Nanobody variants against a cysteine-rich VLP domain-containing protein

The target was a cysteine-rich VLP domain-containing protein from Eubacteriales.

Target sequence: MFESKCKSCLESVKTKRHVLKDEINDAIDKLSKNKNIKFVSDEVYEHRLLQCRECKYLELGTTCMQCGCFVEIRAKLRDLGCPLSKHKRWNPAK

Starting nanobody, numbered sequentially along the chain: QLQLVESGGGLVQPGGSLRLSCEASGFTDSINIMAWYRQAPGKQRELVAFILSRGGSAYADSVKGRFTISRDNAKNTVYLQMNSLRPEDTAIYYCAKGPSYIYPRRYDYWGKGTPVTVSS

Modelled complex:
Amino acid sequence: MFESKCKSCLESVKTKRHVLKDEINDAIDKLSKNKNIKFVSDEVYEHRLLQCRECKYLELGTTCMQCGCFVEIRAKLRDLGCPLSKHKRWNPAK
Amino acid sequence: QLQLVESGGGLVQPGGSLRLSCEASGFTDSINIMAWYRQAPGKQRELVAFILSRGGSAYADSVKGRFTISRDNAKNTVYLQMNSLRPEDTAIYYCAKGPSYIYPRRYDYWGKGTPVTVSS
Repeated sequence: MFESKCKSCLESVKTKRHVLKDEINDAIDKLSKNKNIKFVSDEVYEHRLLQCRECKYLELGTTCMQCGCFVEIRAKLRDLGCPLSKHKRWNPAK
Repeated sequence: QLQLVESGGGLVQPGGSLRLSCEASGFTDSINIMAWYRQAPGKQRELVAFILSRGGSAYADSVKGRFTISRDNAKNTVYLQMNSLRPEDTAIYYCAKGPSYIYPRRYDYWGKGTPVTVSS
């Protein structure tokens, strides 16, 4: 039995998921270094993510249907609220 | 001046293929995320696929294995290769630009859409 399956197909799928996570983390890191951008506390961040995790508008476990934005990035940002126009799950923080 | 322009839609038979293009112009910031959405009559707009600047991507389960998203960063263009098309894929397809690292709350741009009809 040959062990040489289509490794590049399997590696491509796993690599794309890891690239996606790395790109999201890199984006967060870049935003954290911008002096004009304020992050919420870790506690507020976790609460916001829990709200998104329970939201029917969360697509693919990653993006919000309302804005196309990554919830893991948007939830970090103090000046932004949940993108829902009604019944926002969280508001901009002060 | 800030524009996302979709092209490549049309009428195609079931099992056929189409390639959509989305060209982004006028943006001065790096484009970090591009996405394809679609909306069928009477339904909510749904995410089809997205791609990040280095190729990180994800697909809706309904299109996985049939659709491939790709990008050419030099041309600020994103493509959606749609194979094995089904009548259920009939929709207006929209290109969208995700948030900017510098001004995340200002970026929610959508193209005007390109219609795709899959019908025998």

All structures and binding effects here were computed, not measured, and may be mistaken.

1. Consider R54Y, which was predicted to worsen binding relative to the starting design, the first baseline. It replaced a flexible, positively charged arginine in the binder's CDR2 with a neutral aromatic ring. Neither version could be placed reliably on the target, so contacts could not explain the difference. Arg54 stayed.

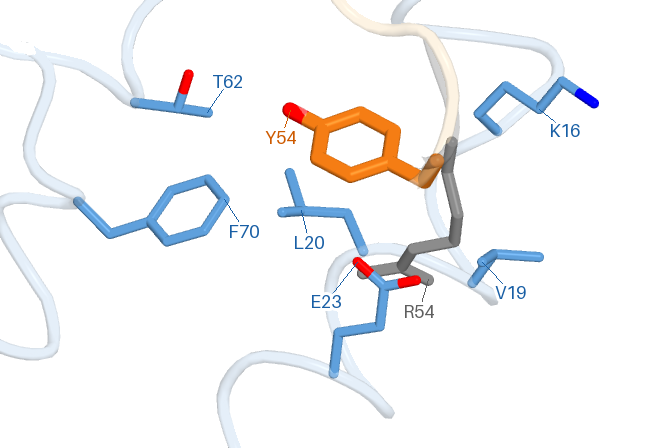
R54Y near target Lys16, Val19, Leu20 and Glu23, with the old side chain gray, the new one orange and target residues blue. In every panel, a dashed line is a polar contact in that particular model; the discussion ignores those that don't recur across predictions.

2. In summary, G55E was a neutral change for predicted binding. It added a negative charge to CDR2 and removed some of glycine's backbone freedom. The binding arrangement was uncertain both before and after, so the tie said little about whether a formed interface would accept glutamate here. The baseline kept Gly55.

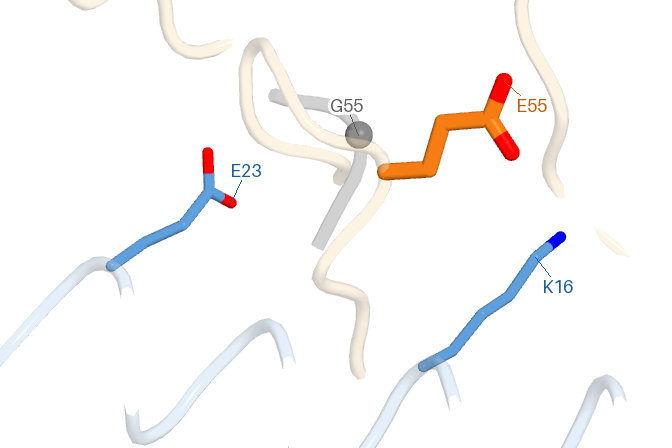
G55E with target Lys16 and Glu23.

3. The next mutant was I33T/R105N/D108T, and the computed verdict was destabilizing for binding. It made a CDR1 side chain smaller and more polar while removing a positive and a negative charge from CDR3. With no dependable model of either complex, the loss could not be traced to a contact or to any one change. None was kept.

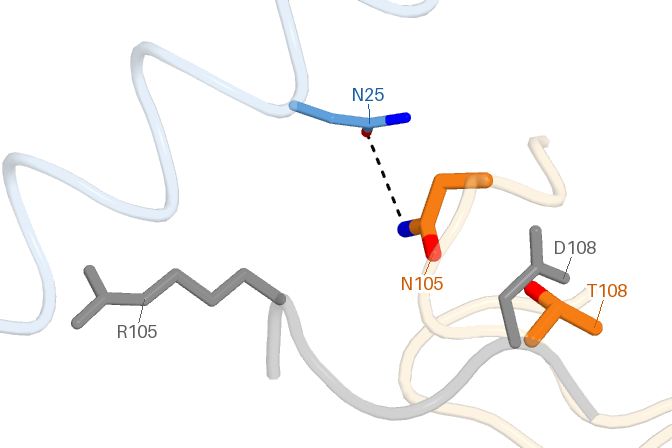
R105N and D108T with target Asn25.

4. What G56F/G98H/Y101M produced was weaker predicted binding. Two binder glycines, in CDR2 and CDR3, acquired bulky rings, and a CDR3 tyrosine gave up its ring for a flexible thioether. The nanobody still had no well-defined position on the target, which left the cause open. The starting design remained the baseline.

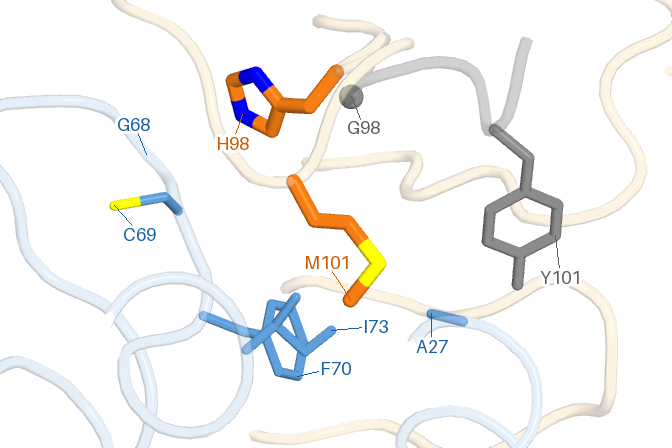
Y101M and G98H with target Ala27, Gly68, Cys69, Phe70 and Ile73.

5. F50H, when placed in the baseline, shifted predicted binding strongly for the better. A well-defined complex appeared, with His50 of the binder's CDR2 resting against target Leu20, Leu60, Thr62 and Phe70 and hydrogen bonding to that threonine. Histidine offers a flat ring for packing, as phenylalanine does, but it also has nitrogens that can pair with a hydroxyl. That probably suited a greasy patch with a polar group in it. This mutant became the baseline.

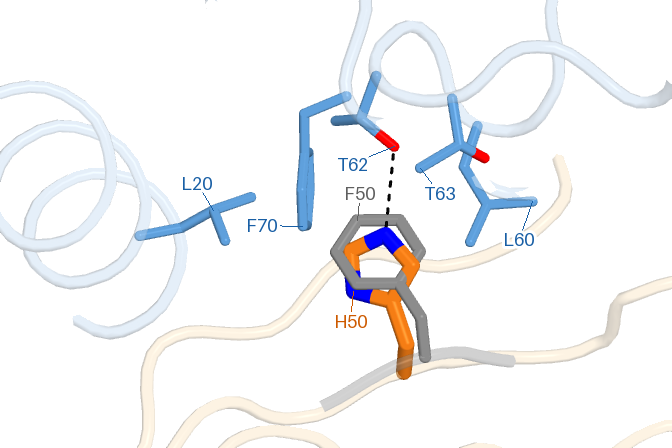
F50H among target Leu20, Leu60, Thr62, Thr63 and Phe70.

6. With S53F/R54N/G56R in place, modelled binding was far weaker than for the baseline. All three original CDR2 residues had made backbone hydrogen bonds to target Glu23. Binder Ser53 had also bonded to it through its side chain, while Arg54 had leaned on it and formed a salt bridge with target Asp26. The mutant had no reliable placement. Removing the hydroxyl and the salt bridge while crowding the loop plausibly undid this grip on the target's acidic helix, and the changes were dropped.

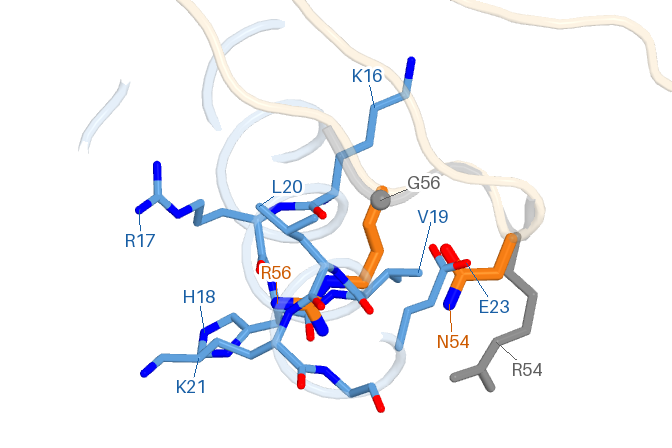
R54N and G56R beside the target stretch from Lys16 to Glu23.

7. Take G56K, which on its own sharply worsened predicted binding. Binder Gly56 had hydrogen bonded through its backbone to target Glu23, and with lysine there the complex was no longer well defined. A positive charge near a glutamate can look attractive, but the loop probably needed glycine's small size or unusual backbone angles to wrap around the carboxylate. That reading also fitted the earlier mutants carrying phenylalanine or arginine here. Gly56 was retained.

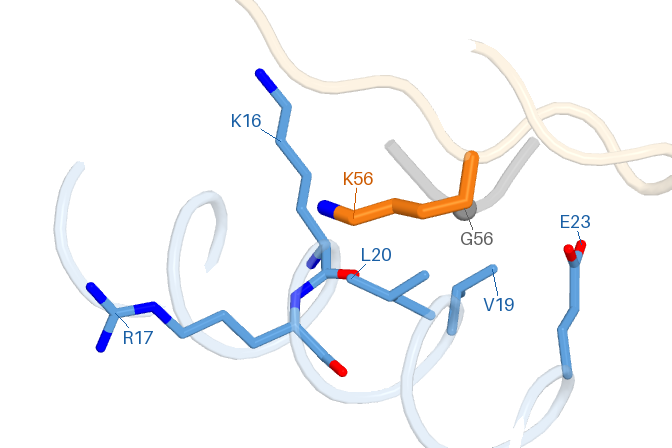
G56K with target Lys16, Arg17, Val19, Leu20 and Glu23.

8. H50S/R54M/S57W amounted to a large setback in predicted binding. In the baseline, binder His50 had filled the patch around target Thr62, Arg54 had paired with target Asp26, and Ser57 had lain against target Lys16 with a hydrogen bond between their backbones. The mutant removed the ring, neutralized the charge and introduced a large indole, and no trustworthy complex emerged. Any of these CDR2 changes could have been responsible, and none went forward.

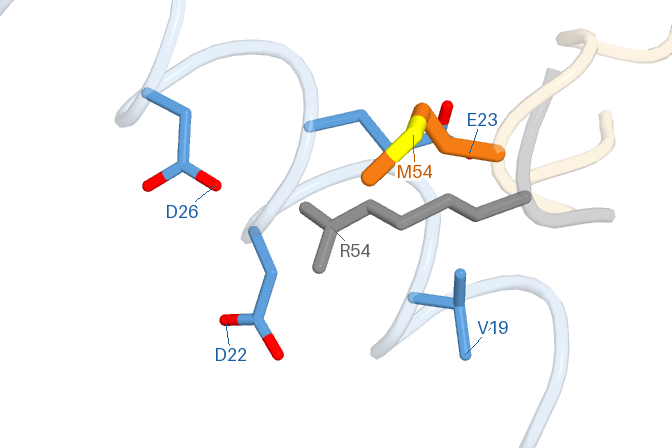
R54M with target Val19, Asp22, Glu23 and Asp26.

9. For G55Y/A58W/R106Y, the computed verdict was strongly destabilizing for binding. In the binder's CDR2, Gly55 had only grazed target Lys16, Val19 and Glu23, and Ala58 had sat against target Leu60. Arg106 in CDR3 had just brushed target Cys67. With three large aromatics added, the binder's position became uncertain. Light contact need not mean spare room, and crowding around CDR2 was one possible cause. The baseline stood.

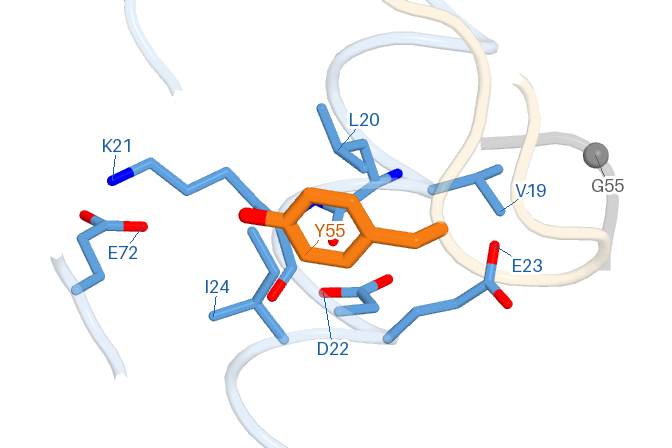
G55Y with target Val19 through Ile24 and Glu72.

10. What I33T/S57A/Y101F gave was tighter predicted binding. In CDR3, Tyr101 had packed against target Phe70, whereas Phe101 also reached target Ala27 and Ile73, a nonpolar surface that may favor a ring without a hydroxyl. Binder Ala57 preserved serine's packing and backbone bond with target Lys16, while Thr33 in CDR1 kept only a trace of isoleucine's contact with target Phe70. Framework Leu47 gained a backbone hydrogen bond to target Glu59. Phe101 was a plausible contributor, though it was not tested alone, and all three changes entered the baseline.

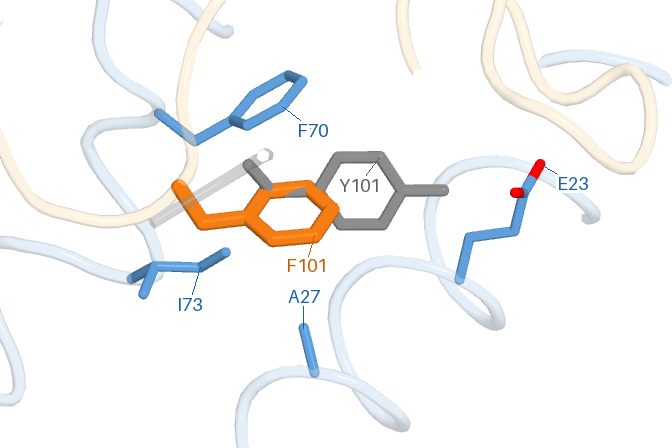
Y101F with target Glu23, Ala27, Phe70 and Ile73.

11. H50F/P99D/S100D, introduced into this baseline, shifted modelled binding unfavorably. Binder Phe50 covered the same residues as histidine but lacked the hydrogen bond to target Thr62. In CDR3, Pro99 had rested on target Thr63 and Phe70, and Ser100 had bonded backbone to backbone with target Gly68 and Phe70. Neither aspartate held a lasting contact, perhaps because adjacent negative charges preferred water to this surface. Backbone bonds from binder Leu47 to target Glu59 and from binder Ser53 to target Glu23 also disappeared. The mutant was set aside.

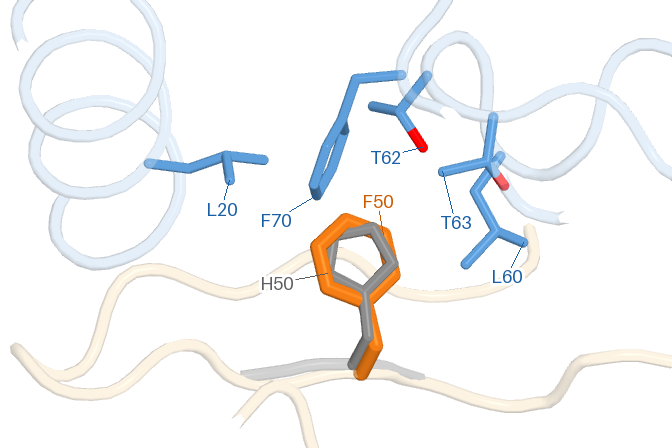
H50F among target Leu20, Leu60, Thr62, Thr63 and Phe70.

12. With A57I/A58W/Y59V in place, binding was expected to be far weaker than for the baseline. Binder Ala57, Ala58 and Tyr59 had met target Lys16, Leu60 and Val13, respectively, and the mutant could not be positioned with confidence. Enlarging both alanines may have held this end of CDR2 too far away for its backbone bond to target Lys16, while valine offered much less reach than tyrosine. None of the changes was adopted.

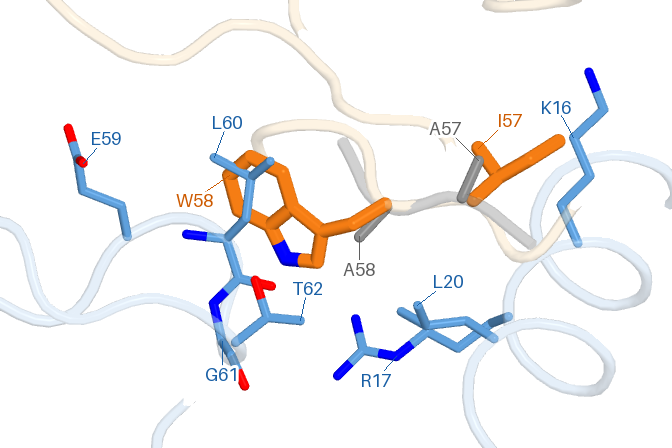
A58W and A57I with target Lys16, Arg17, Leu20, Glu59 and Leu60.

13. Consider S53N/F101Q/Y103L, which worsened computed binding. Binder Asn53 kept the backbone bond to target Glu23 but lost the side-chain bond that serine had supplied. In CDR3, Gln101 merely skimmed target Phe70, where phenylalanine had engaged Ala27, Phe70 and Ile73. Binder Leu103 gave up tyrosine's packing against target Leu80 for a faint touch on target Cys69. Each change thinned the interface, so the cost may have been shared. The baseline was unchanged.

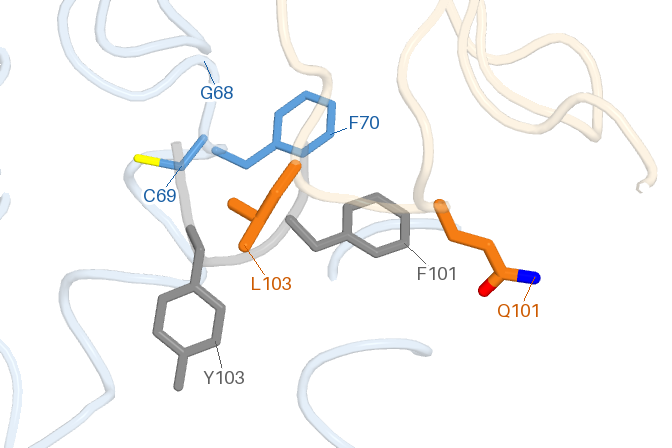
F101Q and Y103L with target Gly68, Cys69 and Phe70.

14. The summary for G98F was a large predicted setback. Gly98 in CDR3 had made no persistent contact with the target, and phenylalanine added only a glancing one with target Gly68. Meanwhile the binder shifted on the target, and framework Leu47 lost its backbone bond to target Glu59. The ring probably acted indirectly, disturbing how CDR3 sat in this particular sequence. The change was not taken into this baseline.

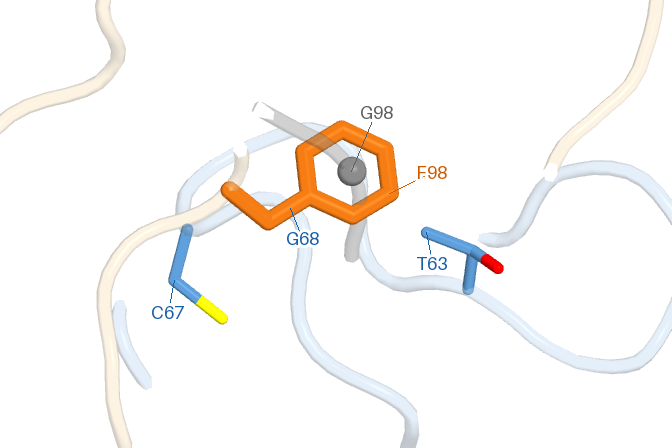
G98F with target Thr63, Cys67 and Gly68.

15. On A57E, the modelled verdict was strongly destabilizing for binding. Binder Glu57 still lay against target Lys16, but it formed no salt bridge, and the bond between their backbones was gone. Framework Ile69 also lost its backbone bond to that lysine, and binder Tyr59 and Lys64 came away from target Val13. A new backbone bond from binder Gly55 to target Glu23 did not compensate. Together with the tryptophan and isoleucine mutants, this suggested that position 57 needed a small residue to let the chains approach. Ala57 stayed.

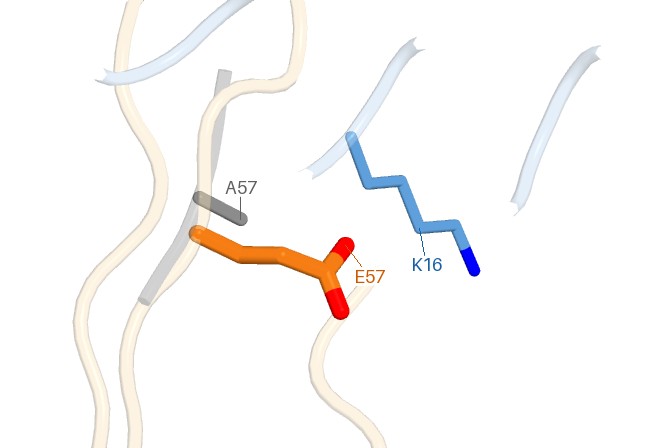
A57E beside target Lys16.

16. What T33I/G98F/P99S produced was tighter predicted binding. The restored Ile33 in CDR1 packed against target Phe70 again. Neither Phe98 nor Ser99 in CDR3 kept a steady hold on the target, so proline's packing with target Thr63 and Phe70 was lost, as was the bond from binder Leu47 to target Glu59.

Further along CDR3, however, Phe101 gained a backbone-to-backbone bond with target Phe70, Ile102 met target Ile73, and Pro104 met target Gly68. Since G98F alone had been so costly, its effect evidently depended on the accompanying changes. Removing the rigid proline may have let the loop accommodate the ring and resettle, but no mutant separated that from the return of Ile33. All three changes were carried forward.

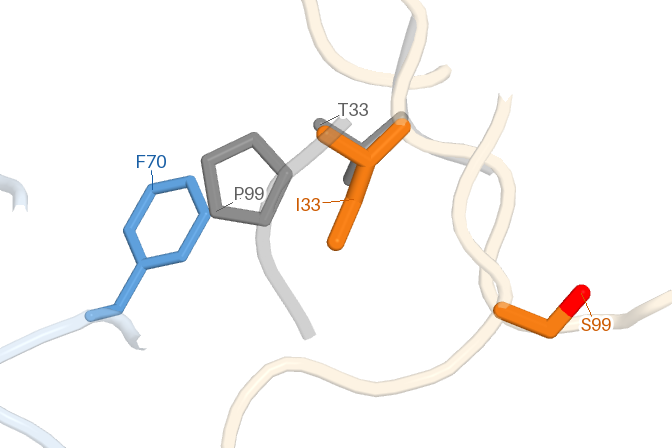
P99S and T33I with target Phe70.

17. L52R/R54S/Y59R, when placed in the new baseline, shifted predicted binding heavily for the worse. Binder Leu52 had nestled against target Leu20, Glu23 and Phe70, Arg54 had made salt bridges with target Glu23 and Asp26, and Tyr59 had covered target Val13. No convincing complex remained. Although CDR2 gained net positive charge, it lost the arginine facing the acids and acquired two at largely nonpolar sites, a likely mismatch. The changes were discarded.

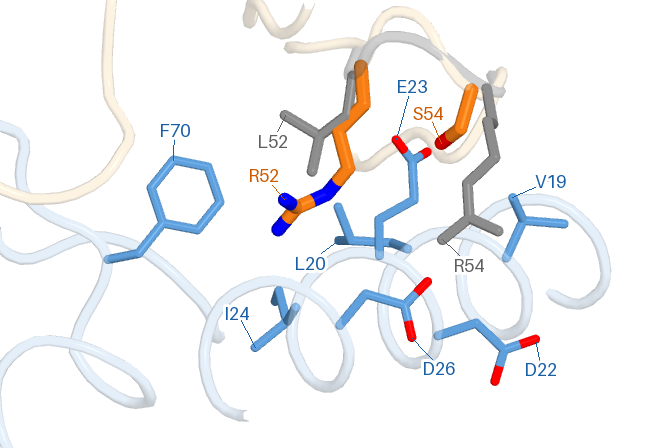
L52R and R54S with target Leu20, Glu23, Asp26 and Phe70.

18. With F101E in place, computed binding was far weaker than for the baseline. Phe101 in CDR3 had packed against target Ala27, Phe70 and Ile73 and bonded to the backbone of Phe70. With glutamate, the binder had no dependable placement. Losing the ring and bringing a charge to a hydrophobic patch probably both counted, in keeping with the poorer mutants that had carried methionine or glutamine here. Phe101 was kept.

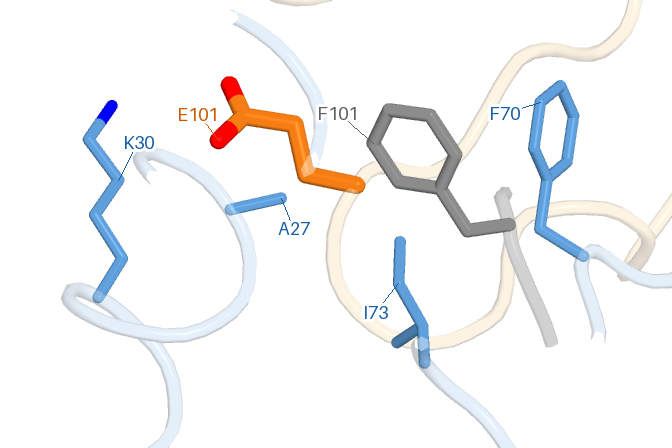
F101E with target Ala27, Lys30, Phe70 and Ile73.

The best design overall was mutant 16, which differed from the start by F50H/S57A/G98F/P99S/Y101F. It had a confidently modelled interface and was predicted to bind far better than the starting nanobody.

Final sequence: QLQLVESGGGLVQPGGSLRLSCEASGFTDSINIMAWYRQAPGKQRELVAHILSRGGAAYADSVKGRFTISRDNAKNTVYLQMNSLRPEDTAIYYCAKFSSFIYPRRYDYWGKGTPVTVSS

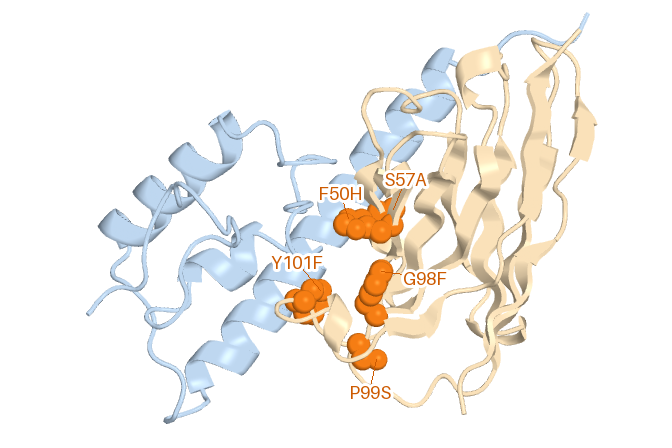
The whole final complex, with the target pale blue, the binder pale orange and side chains that differ from the start as orange spheres.

For this target, the predictions favored a binder anchored through CDR2. The clearest preference was for histidine at binder position 50, packing against target Leu60 and Phe70 while hydrogen bonding to Thr62, with the binder's nonpolar Leu52 nearby. Binder residues 53 to 56 held target Glu23 through their backbone, with serine favored at 53, arginine at 54 to pair with target Glu23 and Asp26, and glycine at 56. Small residues at binder positions 57 and 58 suited the close approach to target Lys16 and Leu60, and tyrosine at 59 covered target Val13.

The predictions also favored hydrophobic coverage around target Phe70 and Ile73, supplied by binder Ile33, Phe101 and Ile102. Binder Pro104 and Arg105 extended the contact along target Cys67 to Cys69, and framework Leu47 rested on target Leu60, Thr63 and Met65. Phenylalanine at binder position 98 was favored only in company with Ile33 and Ser99.

The single changes argued most clearly against lysine at binder position 56 and glutamate at 57 or 101, even where an opposite charge lay nearby. With less certainty about individual positions, the combined changes argued against added bulk across 55 to 58, acids at 99 and 100, and arginine in place of the packing residues at 52 and 59.